Mutating a minibinder against a universal stress protein

The target was a universal stress protein from Planococcaceae, or possibly one domain of it.

Target sequence: MYQHVLVAIDGSDHSKRAAQHAIQLVEGTPQAQVTIICAVDYGKSERESNRGLTSEQIAEAARDYLAPFEDIFHQAGVRVKSVIVHGAPGPAIVSHANEHPYDIVIIGSRGLNPVQEFVLGSVSHKVAKRVKVPVLVIK

Starting binder, a 74-residue minibinder: MSEEEKEEELLLFWTNENGNRRVARFIANGKGVTLVGVYDVDKIYFDDEPLSEEERKFLKEQLELFKRVWERRR

The predicted pose of the binder on its target:
């Protein structure tokens, strides 16, 4: 049974399914902890915002994205905490996952082809390939 | 008409005892959860090598877990 689950969140419907899967995966394991992770790339956000958002505002927006996911876990009685990491999502999630004692990473992806790398999105591809623990990809 | 047959695809990536990154593809539908293929991520994407004893044990455990999860969603 998995006890330390990391769930990658990017705000998409795939992230919602990944979070729901994590809840079900740890059902029956009262001591399990879920960590939800969101990567923020300040360089990309700066260009999209046209200098309208500070780094503090970007971090608050990421927290706002995570709050509903925390509520879902809380309502299910699952221990949850949130982590925001900075940088390109693939590398940042991989580094965090490999530096902490998680036993599985759950990430959503669209349009998967399990035998062709170019079909996976770049983030899910890097996570699935480079994270040391098992990675469960949800469509 | 029969109920909508929801089909979910699960991909489990892991590193086996030899250090090779593998991917197992599971399909969950009205018949339950089935392991439909195992592949080597770092080679040709079509792999028909026999499963090792450690891999069989690991995937059997994952399959049973996914079956329980799927049954609770029904």
């Amino acid at each position: 049974m998995y006890q330390h689950v990391l769930v990658a969140i990017d705000g998409s419907d795939h992230s919602k399914r990944a979070a729901q899967h994590a809840i079900q995966l740890v059902e029956g394991t009262p001591q399990a902890q879920v960590t939800i992770i969101c990567a923020v790339d300040y360089g990309k956000s700066e260009r999209e915002s046209n200098r309208g958002l500070t780094s503090e505002q970007i971090a608050e927006a990421a927290r706002d994205y995570l709050a509903p996911f925390e509520d879902i876990f809380h309502q299910a009685g699952v221990r949850v905490k949130s982590v925001i990491v900075h940088g390109a999502p693939g590398p940042a999630i991989v580094s965090h996952a490999n530096e902490h004692p998680y036993d599985i990473v759950i990430i959503g992806s669209r349009g998967l082809n399990p035998v062709q790398e170019f079909v996976l999105g770049s983030v899910s591809h890097k996570v699935a390939k480079r994270v040391k623990v098992p990675v469960l990809v949800i469509k | 008409m029969s109920e909508e047959e929801k089909e979910e695809e699960l991909l489990l990536f892991w590193t086996n005892e030899n250090g090779n990154r593998r991917v197992a593809r599971f399909i969950a539908n009205g018949k339950g959860v089935t392991l439909v293929g195992v592949y080597d991520v770092d080679k040709i994407y079509f792999d028909d090598e026999p499963l090792s004893e450690e891999e069989r044990k690991f995937l059997k455990e994952q399959l049973e877990l996914f079956k329980r999860v799927w049954e609770r969603r029904r």

The site centred on the target's C-terminal strand, V135 to I138. Beside it lay one helix bearing H21, Q24 and L25, another bearing A128 and K129, and the N-terminal M1 and Y2. The binder paired its first strand with that target strand and laid a helix alongside. All structures and binding outcomes here were computed, and none was tested by experiment. Each mutant was compared with the template, meaning the best design up to that point.

The first mutant was L10Q, in the binder's first strand, where leucine grazed the target's H21, L136, V137 and I138. Against the template, it lost on predicted affinity. The glutamine variant had no reliable bound structure, but a polar amide was probably a poor match for this largely hydrophobic patch.

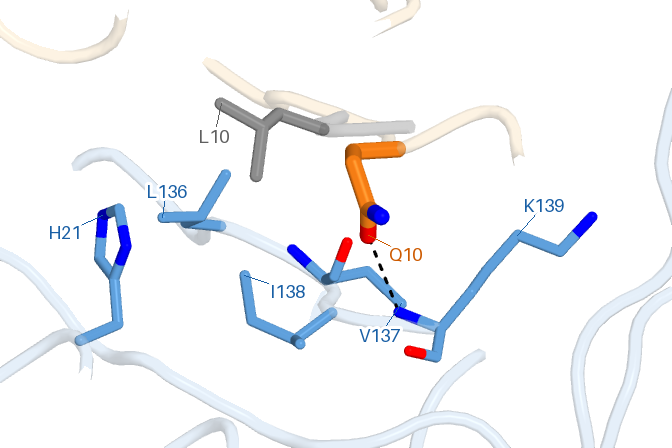
L10Q near target H21 and L136 to K139, with the old side chain gray, the new one orange and target residues blue. The close-ups each come from a single predicted structure, whose polar contacts are dashed; a bond that most other predictions lack is treated as absent in the text.

L10Y replaced the same lightly touching leucine with an aromatic residue. Computed binding was about unaltered, although this mutant's placement was also uncertain. Together, the two substitutions tentatively suggested that the position tolerated a large ring better than an amide.

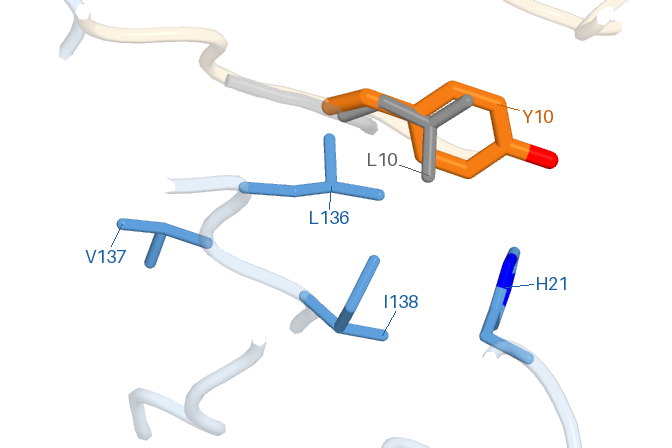
L10Y near target H21, L136, V137 and I138.

E8F changed a glutamate in the same strand that brushed the target's H21. The model indicated improved binding, and the mutant became the template. F8 made no consistent contact with the target, so the contacts did not explain the gain. Phenylalanine favors strands more than glutamate does and may have steadied this one.

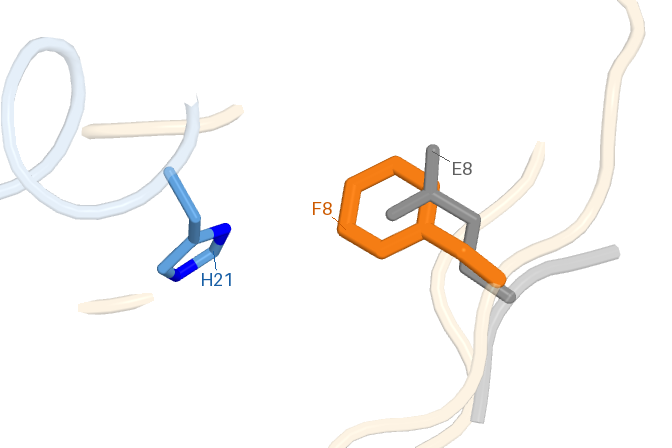
E8F beside target H21.

V41F enlarged a binder loop residue that rested against the target's K129. Predicted affinity went down sharply. No dependable pose emerged, but the ring may have been too bulky for a space where valine fitted against the target helix.

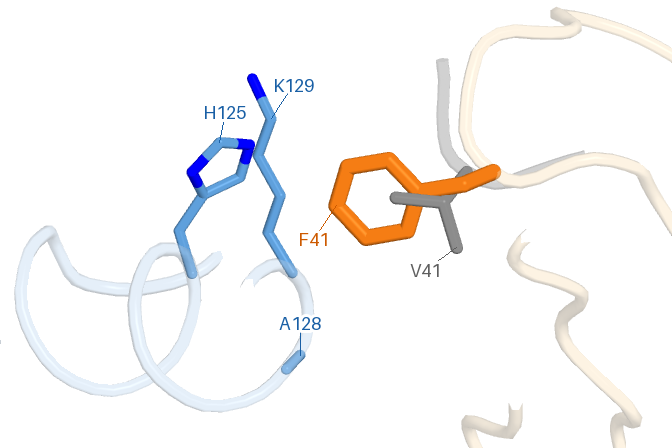
V41F near target H125, A128 and K129.

R21K altered the binder's second strand, where arginine hydrogen-bonded to the backbone of target A128, V131, K132 and V133. The mutant lost heavily to the template on modelled affinity and could not be placed with confidence. Lysine kept the positive charge, so geometry was the likely issue. Arginine's broad guanidinium group can reach several backbone carbonyls at the end of a helix, an arrangement that lysine's compact amine struggles to reproduce.

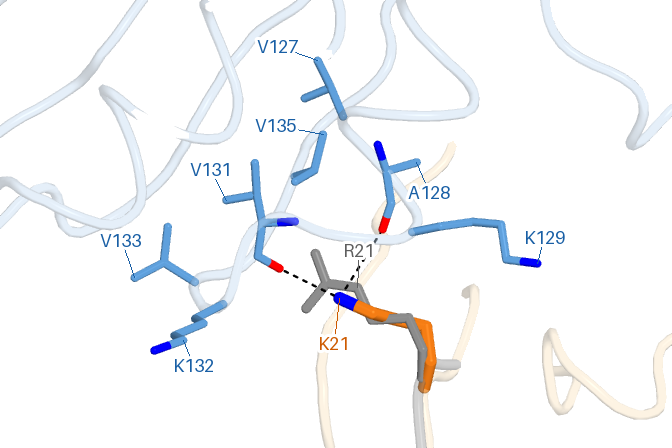
R21K near target A128, V131, K132 and V133.

T15G removed a side chain from the binder's first strand that only skimmed the target's K132. The calculation gave weaker binding, with no trustworthy pose. Because the original contact was so light, a plausible cause was glycine's flexibility loosening the strand.

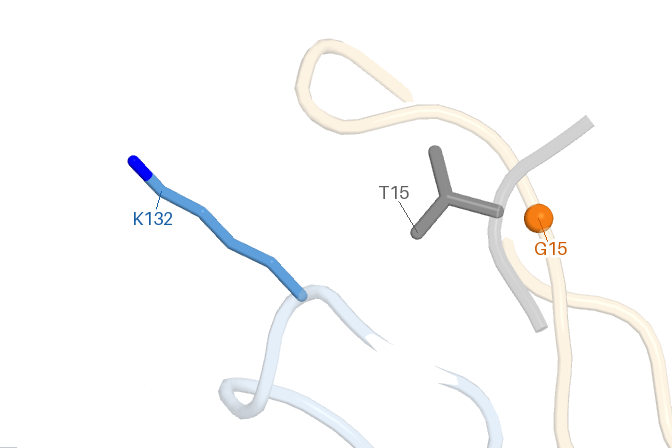
T15G beside target K132.

F13I changed a central residue of that strand, whose ring lay against target A128 and V137 while its backbone hydrogen-bonded to V135. The model reported impaired binding. Isoleucine kept the backbone bond and the A128 contact, but touched V135 in place of V137. Its shorter, branched shape probably filled the space less well.

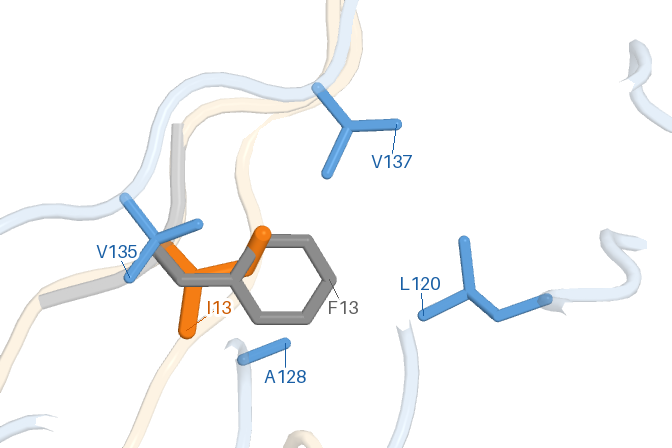
F13I among target L120, A128, V135 and V137.

Q62N shortened a glutamine in the binder's helix that both leaned on and hydrogen-bonded to the target's Y2. Predicted affinity rose, and the mutation joined E8F in the template. Asparagine preserved both interactions. Elsewhere, binder L11 gained contact with target F118, binder E61 met target M1, and binder R25 formed a salt bridge with target E117. The shorter amide may have let the binder settle more snugly while still satisfying Y2.

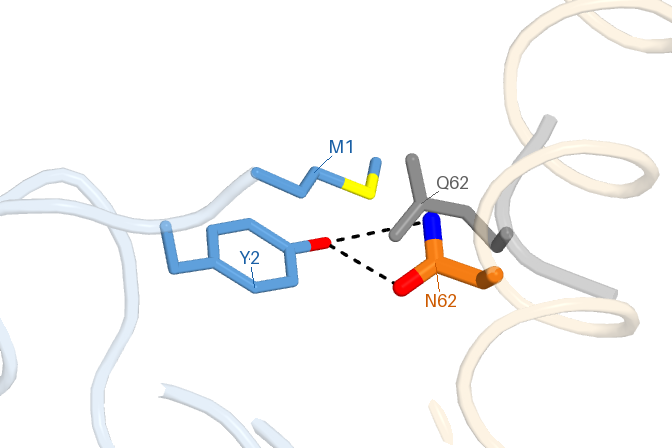
Q62N beside target M1 and Y2.

L12D put a charge in the binder's pairing strand, where leucine sat against the target's L136. The mutant fell far behind the template in predicted affinity, and no credible complex was obtained. Burying a carboxylate against a hydrophobic surface is costly, and aspartate is also a poor strand former, so both effects may have contributed.

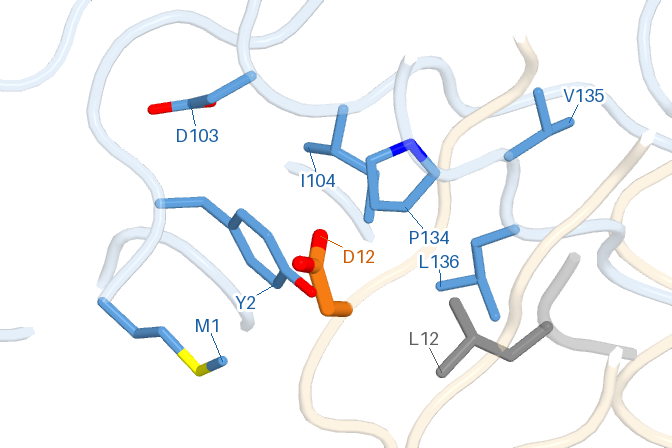
L12D, laid onto the earlier design's pose, near target I104, P134, V135 and L136.

F13V returned to the binder's F13, which in this template touched target L120, A128 and V137 and bonded to the V135 backbone. Computed binding was weaker. Like isoleucine, valine retained A128 and the backbone bond and leaned on V135, but it reached neither L120 nor V137. Binder F8 and L11 picked up target I138 and V137 respectively, while L11 lost K139 and binder V41 lost K129. Again, a short, branched side chain seemed a poor fit.

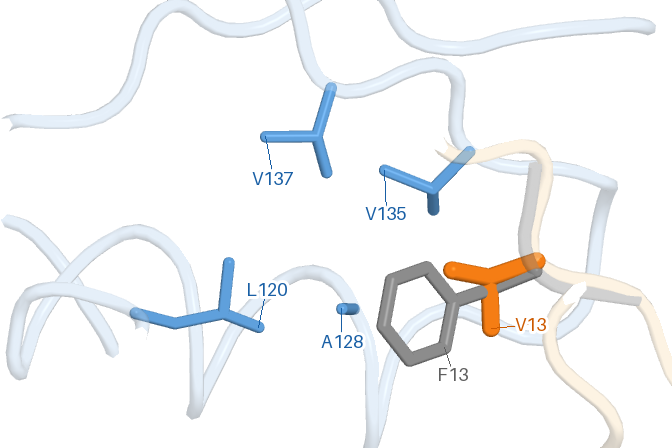
F13V among target L120, A128, V135 and V137.

I44K changed a binder loop residue with no lasting contact with the target. The model pointed to improved binding, and this mutation was carried forward too. Lysine did not engage the target either, and contacts from binder W14 to target P134 and binder R25 to target E117 disappeared. The interface therefore offered no explanation. Lysine may simply have suited the loop, which also carried several acidic residues.

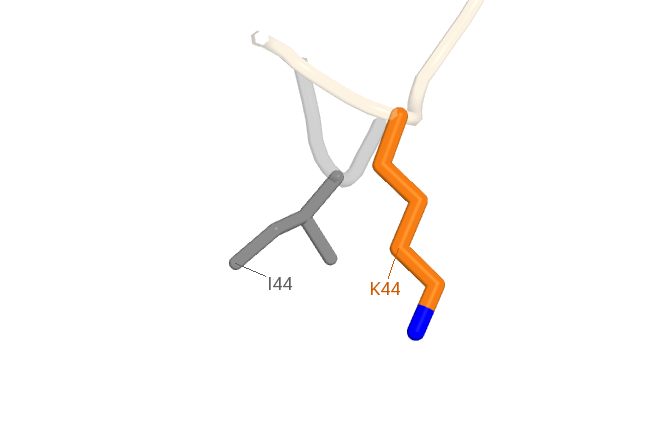
I44K, with no target residue close enough to be drawn.

R72K altered the end of the binder's helix, where arginine lay along the target's E27 and formed a salt bridge with it. Predicted affinity stayed about the same, so the template was kept. Lysine maintained both interactions, and binder W14 regained target P134. Unlike at binder position 21, arginine's particular shape appeared unnecessary.

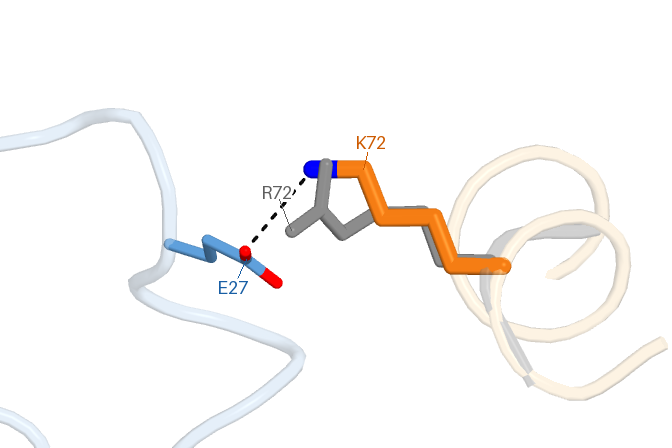
R72K beside target E27.

F46G removed a ring from a binder loop, where it made no regular contact with the target. The mutant roughly tied with the template on modelled affinity. Glycine also stayed clear of the target, while binder F8 gained contact with target I138. The ring evidently added little to the predicted binding, though this said little about its value to the binder's own stability.

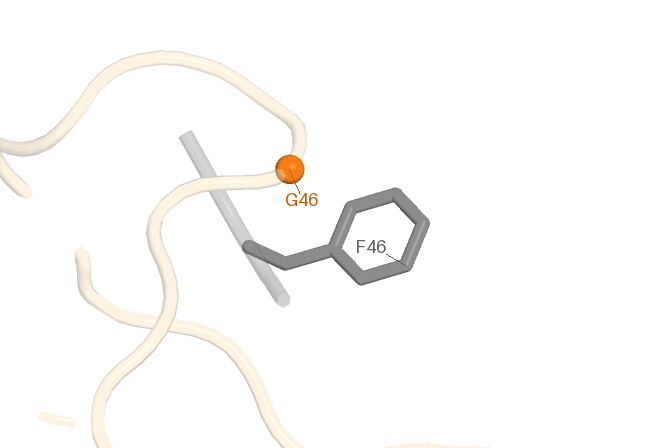
F46G, with no target residue close enough to be drawn.

R72E reversed the charge of the binder arginine paired with the target's E27. Computed binding was essentially unchanged. The salt bridge vanished and glutamate found no stable partner, while binder F8 touched target H21, binder W70 hydrogen-bonded to it, and binder L10 met target L136. Either these contacts compensated or the salt bridge, at the rim of the site, had been worth little.

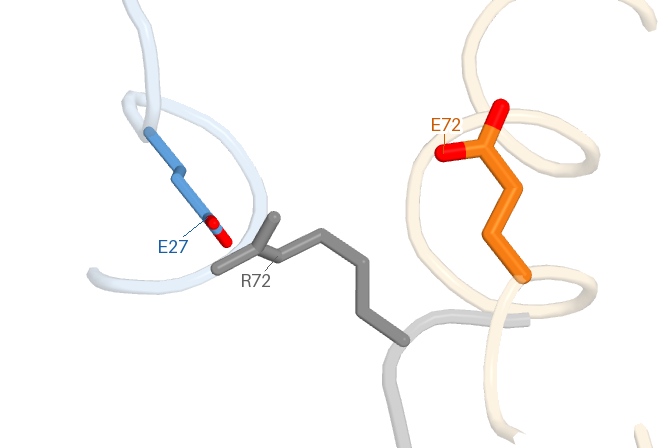
R72E beside target E27.

T15E placed an acid at the binder threonine that lightly touched the target's K132. The model showed about the same binding. Glutamate formed no persistent contact, even with that lysine nearby. Binder R21 shifted, trading its backbone hydrogen bond to target V133 for one to K129, against which it also rested. Since glutamate was tolerated where glycine was not, the position probably needed a side chain to restrain the strand more than it needed any particular contact.

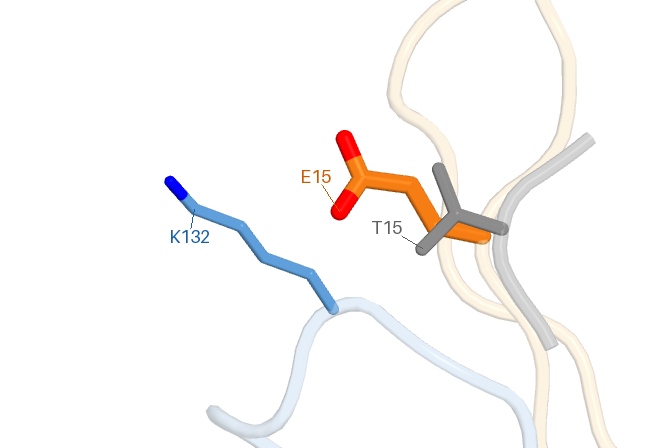
T15E beside target K132.

F13L replaced the binder ring that lay against target A128 and V137, at the position backbone-bonded to V135. Predicted affinity held about level. Leucine touched A128 and V135 and kept the backbone bond, while binder L11 reached target V137 and binder R73 hydrogen-bonded to target H21. Isoleucine and valine had shown the same contacts at position 13 yet fared worse, so losing V137 could not be the whole explanation. Leucine, like phenylalanine, has no branch at its beta carbon, and that may have suited the space, although the three mutants came from different templates.

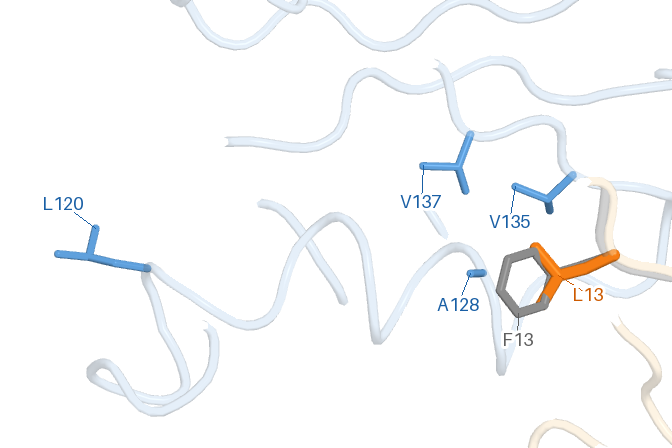
F13L among target L120, A128, V135 and V137.

The best design overall combined E8F, I44K and Q62N. It was predicted to bind far better than the starting binder, with a confidently modelled interface.

Final sequence: MSEEEKEFELLLFWTNENGNRRVARFIANGKGVTLVGVYDVDKKYFDDEPLSEEERKFLKENLELFKRVWERRR

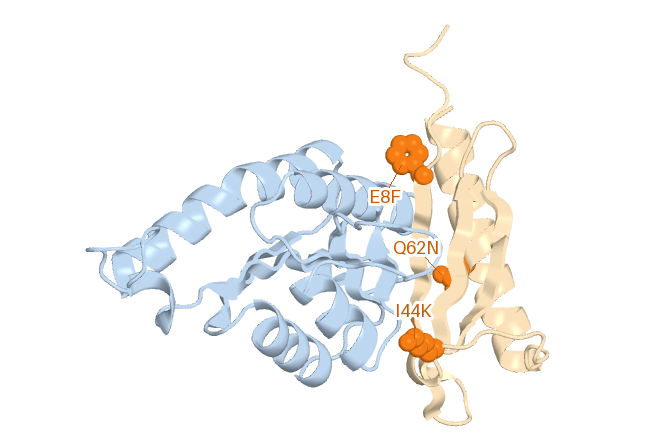
The final complex, with the target pale blue, the binder pale orange and the side chains that differ from the start as orange spheres.

For this target, the predictions favored a binder strand paired through the backbone, with binder E9, L11 and F13 bonding to target K139, V137 and V135. Along that strand they favored a hydrophobic residue at 12 against target L136, phenylalanine or leucine at 13 against target A128, and leucine or, less certainly, tyrosine at 10. They also favored arginine at binder position 21 for the target backbone around A128 to V133, valine over a bulky ring at 41, and a short amide at 62 for target Y2. Binder F58, L65, F66 and V69 supplied hydrophobic cover over target P134, M1, L25 and L136, though none of them was varied.

Phenylalanine at binder position 8 and lysine at 44 were favored without steady target contacts, while position 46 and the charge at 72 were forgiving. The changes the predictions argued against were glutamine at 10, aspartate at 12, beta-branched residues at 13, glycine at 15, a large aromatic at 41 and even the seemingly conservative lysine at 21.